User: The target is a YbjN domain-containing protein from Cytophagales.

Target sequence: MNRKKLENIESLLQELSVELHGQYTEYSDDTVILTVPVDKDETEFQSVKGYVVDKEPGKQVVILTGTVCTLHDHPSVDYLDLLKRNYQMVYCKLTITDEDYLEVEAATYYNYATADEVEAMIKEVATRTYELKKEFK

Starting nanobody, numbered sequentially along the chain: QVQLVESGGGLVRTGGSLRLSCAASGSIDGINMAKWYRQAPGLQREWIATIFRNGFVKYASSVEGRFTGSRENEETVYLYLNNLEPEDTAVYYCEVNMLIYDPDYWGQGTQVTVSS

Co-folded model of the target and the binder:
């Protein structure tokens, strides 16, 4: 199946932020921030970090993440429940970093992804992160 | 660790102007997103503006054209209130979000009173 080739992952993310009525910001040399609305009235926003890693020569992966909380503030969290929630997600997974942050992550090989798929990934990461942040307050 | 201080409120006459300030200290990566709200007695809190990290500002329709948000630096944002009307009387709040850590931080609020 032929997929639309991505000319530049940063350029795509910037265009998609505009289409989502969001904002695009460079955060560091290899990380960008997409801040997109998560409610119908576009008054609530969620930031999503975007970056690229090399998995194999010529195969780069775009990674989109949202940080929910530090698990140090939630010693009674039900990890089995968190794992079960992954079953309900389309593009996303709940992950725990080496620094004990709970994150929502979506990843794809950028050479094979369509713009529509990356847009859907951004929206799911933003929505799930926003909802979980409110839950884990 | 993060301390959020709002200031700049006061008493002004109809048609007057004020500059509200929201300063966050103790943050590792500064303000990612700042939201301004206001609340008059007996009413629900009203969203007014969102100032994004890149300096773009989105406004509520009730204040668009009269209020201007800006980002001074990584730790400080402003809200310029122009052509104030008595209906703008409220406590104005800043809520900020940092990227790496933490839920939203809220300030104590700053009172704006507009006399006729």
């Amino acid at each position: 199946m032929n997929r639309k080739k991505l000319e530049n992952i940063e350029s795509l993310l910037q265009e998609l932020s505009v289409e989502l009525h969001g904002q695009y910001t460079e955060y560091s040399d290899d990380t960008v921030i997409l801040t997109v609305p998560v409610d119908k009235d576009e008054t609530e926003f969620q930031s999503v970090k975007g970056y690229v890693v090399d998995k194999e020569p010529g195969k780069q992966v775009v990674i989109l993440t949202g940080t929910v909380c530090t698990l140090h503030d939630h010693p009674s969290v039900d990890y089995l429940d968190l794992l079960k929630r992954n079953y309900q997600m389309v593009y996303c997974k709940l992950t725990i970093t080496d620094e004990d942050y709970l994150e929502v992550e979506a990843a794809t090989y950028y050479n094979y992804a369509t713009a529509d798929e990356v847009e859907a990934m951004i929206k799911e990461v933003a929505t799930r992160t926003y909802e979980l942040k409110k839950e884990f307050k | 660790q993060v301390q959020l201080v709002e200031s700049g409120g006061g008493l002004v006459r109809t048609g007057g102007s004020l500059r509200l300030s929201c300063a966050a200290s103790g943050s590792i990566d500064g303000i990612n997103m700042a939201k301004w709200y206001r609340q008059a007695p007996g009413l629900q809190r009203e969203w007014i503006a969102t100032i994004f990290r890149n300096g773009f500002v989105k406004y509520a329709s009730s204040v668009e054209g009269r209020f201007t948000g800006s980002r001074e630096n990584e730790e400080t944002v402003y809200l310029y209130l122009n052509n104030l009307e008595p209906e703008d009387t409220a406590v104005y709040y800043c809520e900020v979000n940092m990227l790496i850590y933490d839920p939203d931080y809220w300030g104590q609020g700053t009172q704006v009173t507009v006399s006729s």

All structures and binding changes discussed here are computed predictions, not measurements.

What does N54T do in the first trial?

Advisor: Predicted affinity is higher, and this design becomes the parent. In the binder's CDR2, Asn54 hydrogen-bonds to the target's Gln23 and Tyr24 backbone. Thr54 gives up Tyr24 but keeps the Gln23 bond and also packs against that residue, so a compact side chain offering both a hydroxyl and a methyl may suit this strand. Elsewhere, the binder's Asn32 switches from target Ser47 to Thr35, and its Asp102 bonds to Ser47.

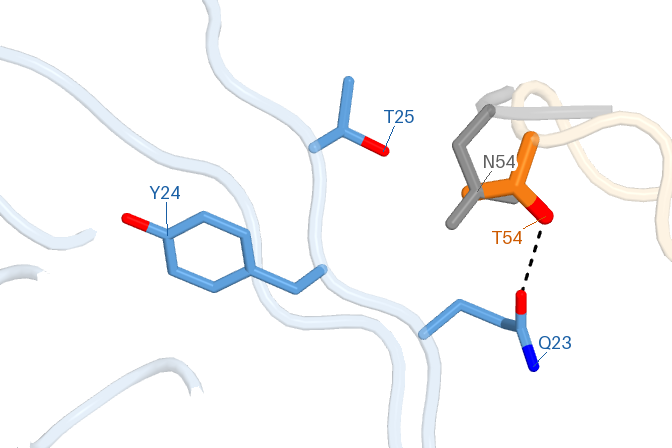
N54T beside target Gln23, Tyr24 and Thr25, with the old side chain gray, the new one orange and target residues blue. The close-ups each come from a single predicted structure, whose polar contacts are dashed; the description keeps to bonds found in a majority of the models.

User: What about T54R with I100R?

Advisor: The pair ranks far worse, so the parent stays. Thr54 sits against the target's Gln23, while Ile100 in CDR3 rests on target Tyr27 and bonds through its backbone to Lys49. The mutant cannot be placed reliably on the target. Arginine might crowd Gln23 or be repelled by Lys49, but the two effects cannot be separated.

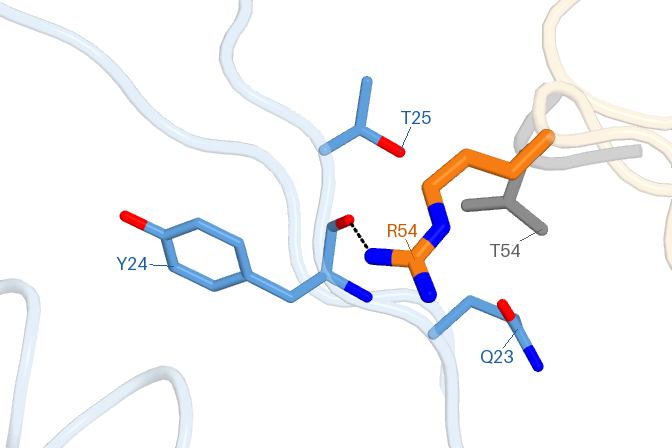
T54R with target Gln23, Tyr24 and Thr25.

User: How do T50I, F56D, V57T and P103L fare together?

Advisor: This design is expected to be a stronger binder, and all four mutations carry forward. In CDR2, Thr50 only grazes the target's Thr43, whereas Ile50 packs against Thr43 and Phe45. Asp56 keeps the contact Phe56 makes with target Gln23 and adds a hydrogen bond. Positions 57 and 103 have no lasting target contact before or after. Better nonpolar cover for Phe45 and a polar partner for Gln23 are plausible reasons, though no mutation is tested alone.

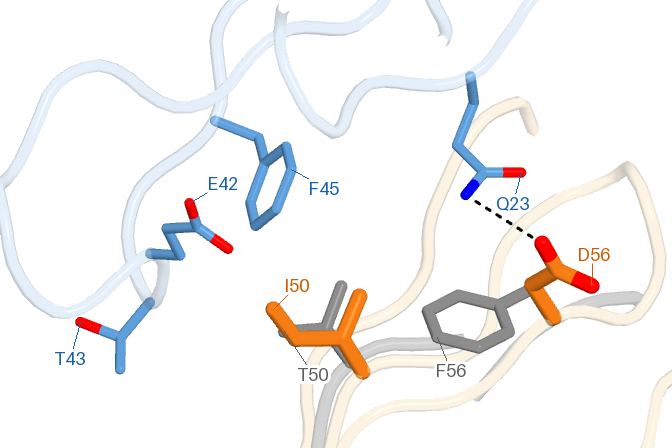
T50I and F56D with target Gln23, Glu42, Thr43 and Phe45.

User: What happens with F52D?

Advisor: Predicted affinity is far lower, and the mutation is dropped. Phe52 in CDR2 lies against the target's Gln23 and Phe45. Asp52 hydrogen-bonds to Gln23 but leaves Phe45, and the binder's Thr54 loses its hold on Gln23. The new bond apparently cannot make up for replacing a ring with a charge beside a hydrophobic patch.

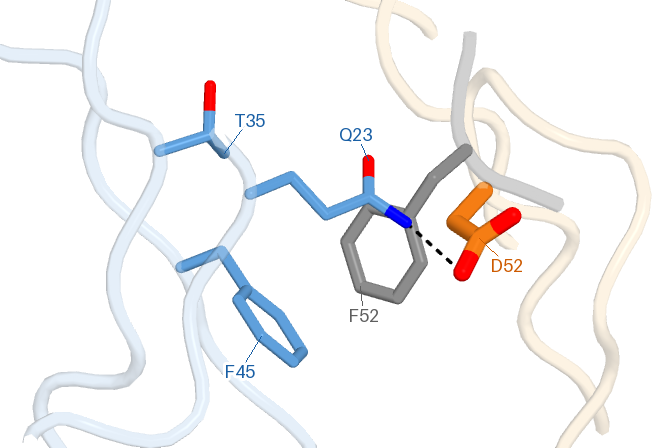
F52D with target Gln23, Thr35 and Phe45.

User: And F52Y?

Advisor: It ranks far worse than the parent, which keeps Phe52. No trustworthy binding arrangement emerges, so there are no new contacts to compare with phenylalanine's packing on target Gln23 and Phe45. Tyrosine adds only a hydroxyl, which suggests that this spot has little tolerance for extra length or polarity.

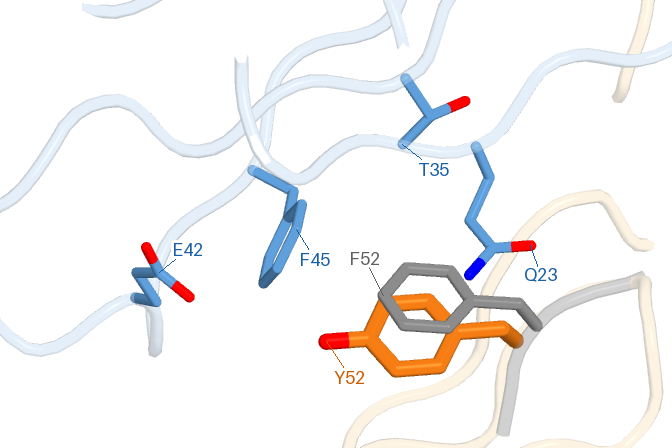
F52Y with target Gln23, Thr35, Glu42 and Phe45.

User: What comes of combining I50T, R53Y, T54N and D56F?

Advisor: The result is expected to be a weaker binder and is set aside. Three of these CDR2 mutations restore starting residues. Thr50 loses the packing on target Phe45 and scarcely reaches Thr43, Asn54 bonds to Gln23 without packing on it, and Phe56 merely brushes Gln23. Tyr53 rests on target Thr25 just as Arg53 does. The looser fit around Gln23 and Phe45 is a likely cause, though R53Y may contribute.

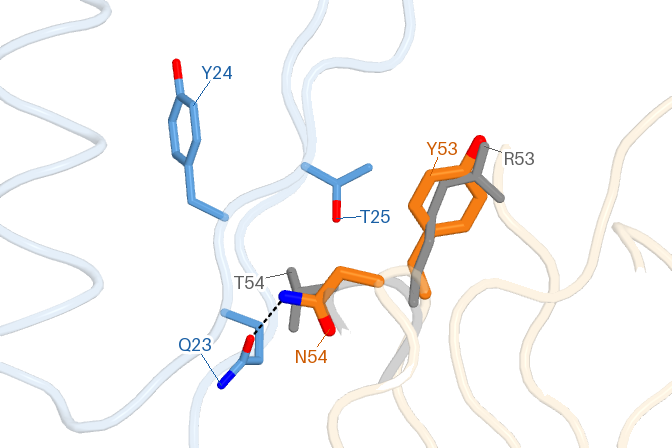
T54N and R53Y with target Gln23, Tyr24 and Thr25.

User: How does K58V with D104E compare?

Advisor: Predicted affinity is about the same, and the parent is retained. Lys58 in CDR2 lies along the target's Glu42 and Phase-free aromatic ring of Phe45, and the shorter Val58 loses touch with both. In CDR3, Glu104 forms a salt bridge with target Lys137 in place of the one Asp104 makes with Lys133. The binder's Asp102 also gains contact with target Ser47, so gains and losses may cancel.

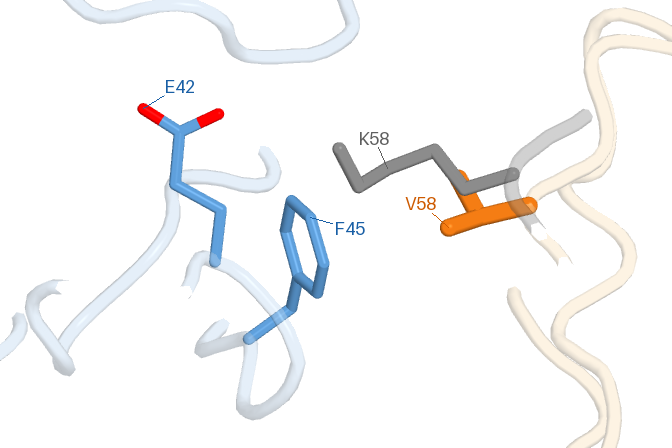
K58V with target Glu42 and Phe45.

User: What is the effect of N32D?

Advisor: It ranks worse and is not kept. Asn32 in CDR1 hydrogen-bonds to the target's Thr35, while Asp32 bonds to Ser47 instead. The binder's Asp29 comes off target Tyr27 and its Ile50 off Thr43, although its Met33 packs more widely. Aspartate has a similar shape but is charged and cannot donate a side-chain hydrogen bond, so this site may prefer the neutral amide.

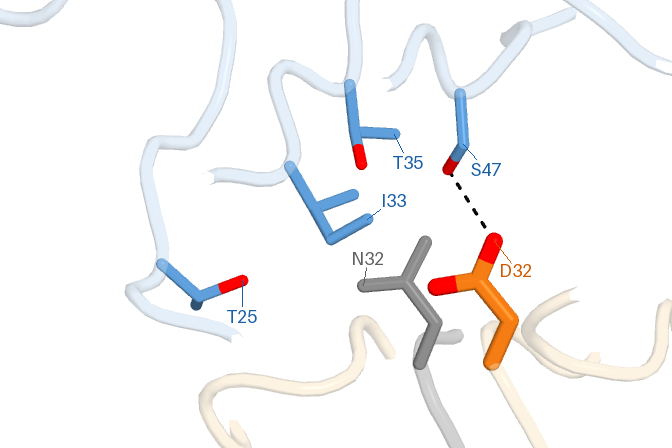
N32D with target Thr25, Ile33, Thr35 and Ser47.

User: What about F52T, T54Y, D56R and L99I in one trial?

Advisor: This combination ranks far worse, leaving the parent in place. It alters three CDR2 residues that meet the target's Gln23, including the ring against Phe45, as well as CDR3's Leu99, which packs on target Tyr27 and Ile33. The predicted complex is too uncertain to show what replaces these contacts. Losing Phe52 could be enough, given the earlier trials there, but the cause is not isolated.

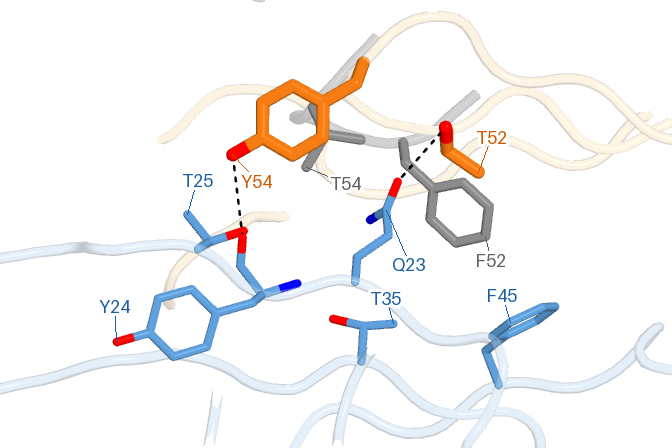
T54Y and F52T with target Gln23, Tyr24, Thr25, Thr35 and Phe45.

User: Where do D29I and I50H lead?

Advisor: To a much lower predicted affinity, so neither is adopted. Asp29 in CDR1 lies against the target's Tyr27, and Ile29 makes no stable contact. His50 still meets target Phe45 but lacks the contact Ile50 has with Thr43. The binder's Asn32 also moves from target Thr35 to Ser47. A polar ring may fit this space less well than isoleucine, but either mutation could be responsible.

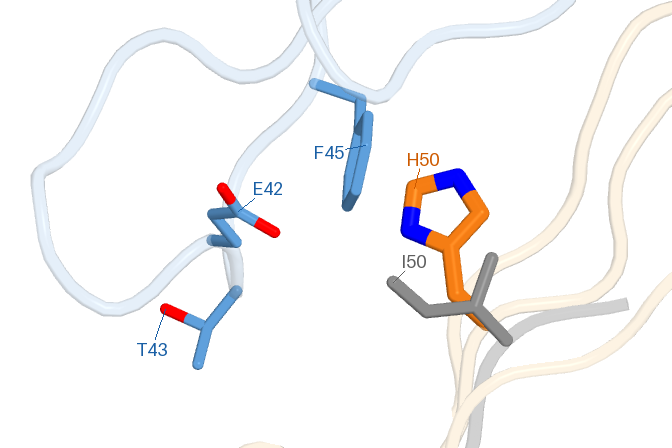
I50H with target Glu42, Thr43 and Phe45.

User: What do K35S and Y101D do?

Advisor: Predicted affinity is higher, making this the new parent. Lys35 in CDR1 forms a salt bridge with the target's Glu44 and a hydrogen bond to the Thr43 backbone, and Ser35 makes neither. In CDR3, the binder's Tyr101 packs against the target's own Tyr101, while Asp101 only skims that residue and Thr67.

These losses do not explain the gain. Elsewhere, however, the binder's framework Tyr37 bonds to Glu44, and its Met33 and Phe52 pack on target Thr35, though Ile50 and Thr54 lose some packing. Smaller side chains may let the binder settle differently.

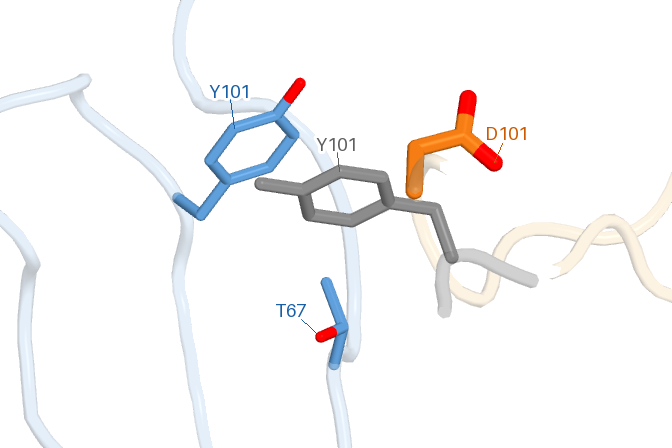
Y101D with target Thr67 and Tyr101.

User: How about D56N plus I100V?

Advisor: The design ranks about level with the parent, which stays. Asn56 keeps the hydrogen bond Asp56 makes to the target's Gln23 but not the packing, which the binder's Thr54 picks up. Val100, like Ile100 in this parent, hardly meets target Tyr27. This suggests that hydrogen bonding matters more than charge at position 56.

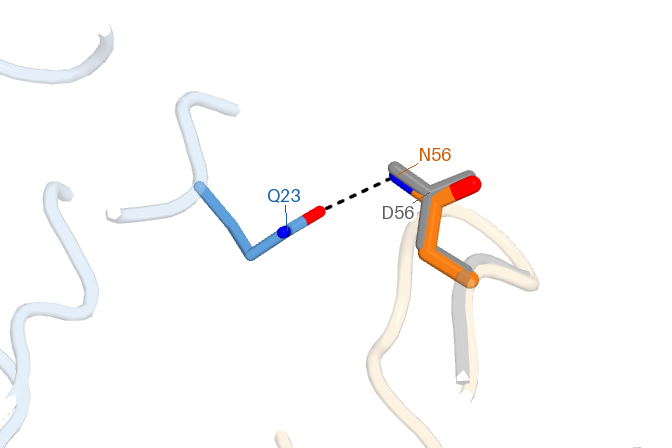
D56N with target Gln23.

User: What does L103Y change?

Advisor: The mutant is expected to be a weaker binder and is discarded. Leu103 in CDR3 now packs on the target's Thr67 and Cys69. Tyr103 keeps Cys69, reaches target Tyr101 and bonds to the Thr70 backbone, but leaves Thr67. The binder also loses the packing of Asp104 on target Lys133 and of Lys58 on Phae45's ring. The larger side chain may gain its contacts by disturbing others.

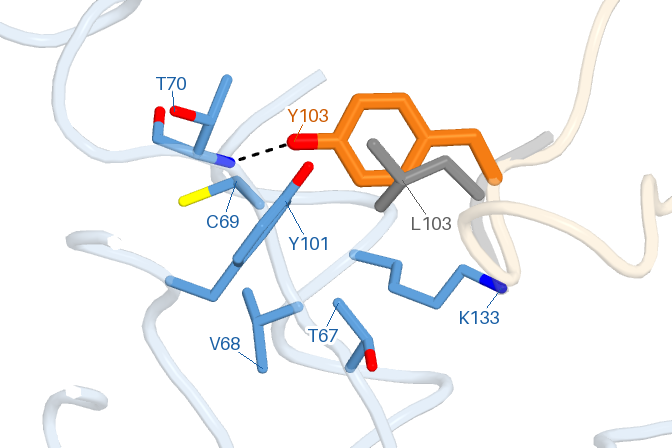
L103Y with target Thr67, Val68, Cys69, Thr70, Tyr101 and Lys133.

User: And I100W?

Advisor: Predicted affinity is essentially unchanged, so Ile100 remains. Isoleucine brushes the target's Tyr27, and tryptophan makes only glancing contact with target Tyr27, Lys49 and Tyr101. The binder's Leu99 gains a backbone bond to Lys49 without evident benefit. Position 100 seems to lie at the rim, where extra bulk finds little to pack against.

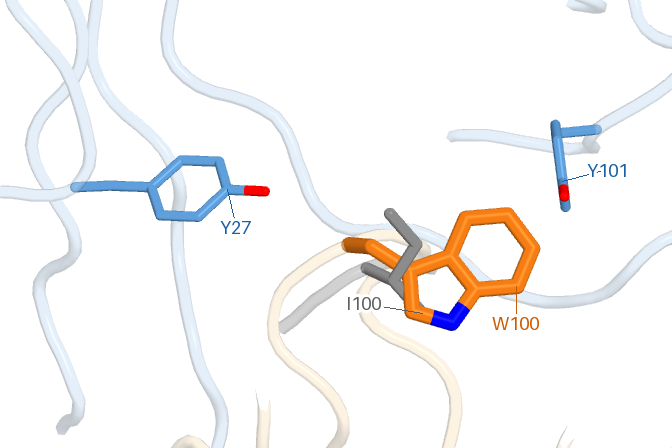
I100W with target Tyr27 and Tyr101.

User: How does the current parent respond to F52Y with I100V?

Advisor: It ranks worse, and both mutations are dropped. Tyr52 keeps the packing of Phe52 on the target's Gln23 and Thr35 but loses Phe45, and Val100 drifts off target Tyr27. The binder's Lys58 also leaves Phe45, and its Asn32 loses the bond to Thr35. Tyrosine is the likelier cause, since it fares poorly alone and I100V appeared in a neutral pair.

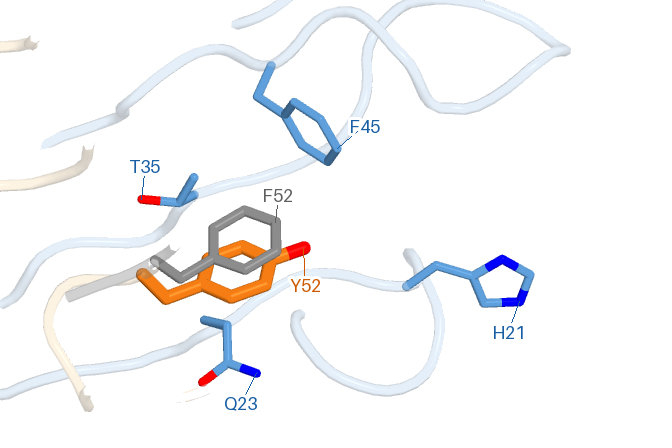
F52Y with target His21, Gln23, Thr35 and Phe45.

User: What about F52L and K58L?

Advisor: Predicted affinity is lower, so the parent stands. Leu52 reaches the target's Gln23 and Phe45 but misses Thr35, which Phe52 also covers. Leu58 stays against Phe45 but cannot form the salt bridge Lys58 makes with target Glu42. The binder's Asn32 and Tyr37 lose their bonds to target Thr35 and Glu44. Nonpolar character alone may not replace the flat ring, though the lost charge could also matter.

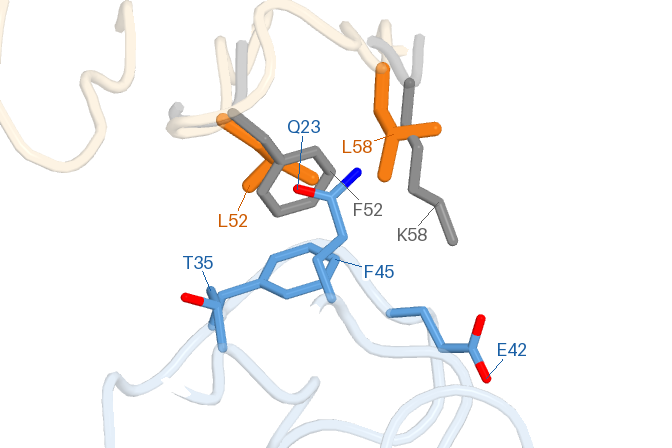
F52L and K58L with target Gln23, Thr35, Glu42 and Phe45.

User: How do I50T, F52Y, D56T and K58R turn out?

Advisor: This design is expected to be a much weaker binder and is not carried forward. Thr50 loses the packing on the target's Phe45, and Thr56 loses the hydrogen bond to Gln23. Tyr52 retains the contacts of Phe52, while Arg58 keeps the salt bridge to target Glu42 and adds a bond to its backbone. The binder's Asn32 and Arg53 lose their bonds to target Thr35 and Thr25. The losses plausibly outweigh the gain, with no single mutation identifiable as the cause.

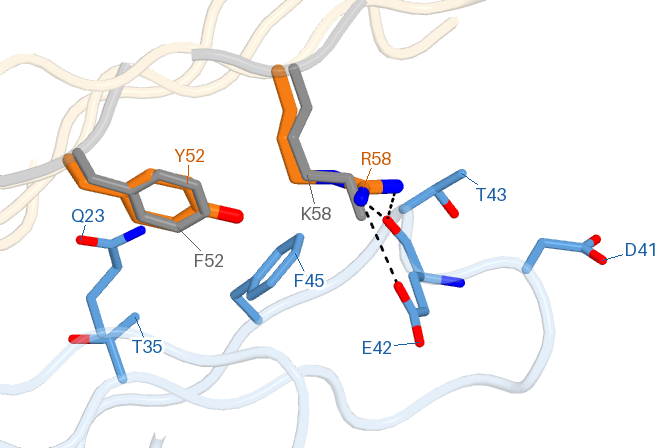
F52Y and K58R with target Gln23, Thr35, Asp41, Glu42, Thr43 and Phe45.

User: Which design is best overall?

Advisor: The one carrying K35S, T50I, N54T, F56D, V57T, Y101D and P103L. It ranks far better than the starting nanobody, and its interface is predicted with confidence.

Final sequence: QVQLVESGGGLVRTGGSLRLSCAASGSIDGINMASWYRQAPGLQREWIAIIFRTGDTKYASSVEGRFTGSRENEETVYLYLNNLEPEDTAVYYCEVNMLIDDLDYWGQGTQVTVSS

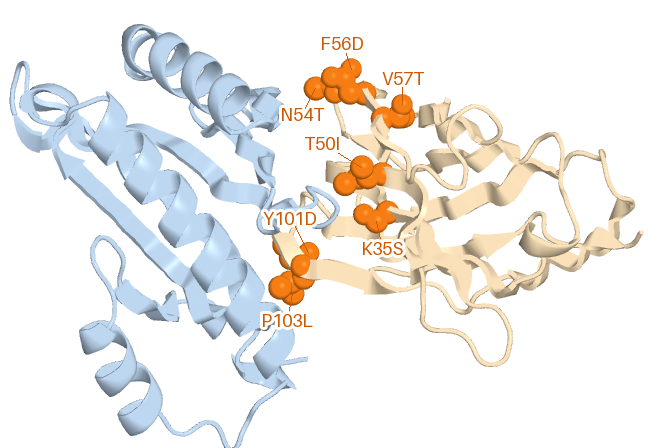
The final complex, with the target pale blue, the binder pale orange and side chains that differ from the start as orange spheres.

User: What does this target want from a binder?

Advisor: The predictions favor nonpolar cover for the target's Phe45 and Thr35, with small hydrogen-bonding partners around its Gln23. The binder's Phe52 touches all three, and every design that replaces it ranks worse, even with tyrosine. Ile50 and Met33 add packing on Phe45. Gln23 is best served by threonine at binder position 54 and aspartate or asparagine at 56.

Around this core, the favored design pairs a neutral Asn32 with target Thr35, Tyr37 with Glu44, Arg53 with Thr25, and Asp29 and Leu99 with Tyr27. Its Leu103 rests on target Thr67 and Cys69. Its Lys58 and Asp104 form salt bridges with target Glu42 and Lys133, though these positions appear more flexible, and position 100 accepts nonpolar side chains of quite different sizes.

The predictions argue against replacing Phe52, putting aspartate at 32 or putting tyrosine at 103. From combined mutations only, they also disfavor polar residues at 50 and bulky ones at 54. An added hydrogen bond does not ensure higher predicted affinity when it comes at the expense of packing.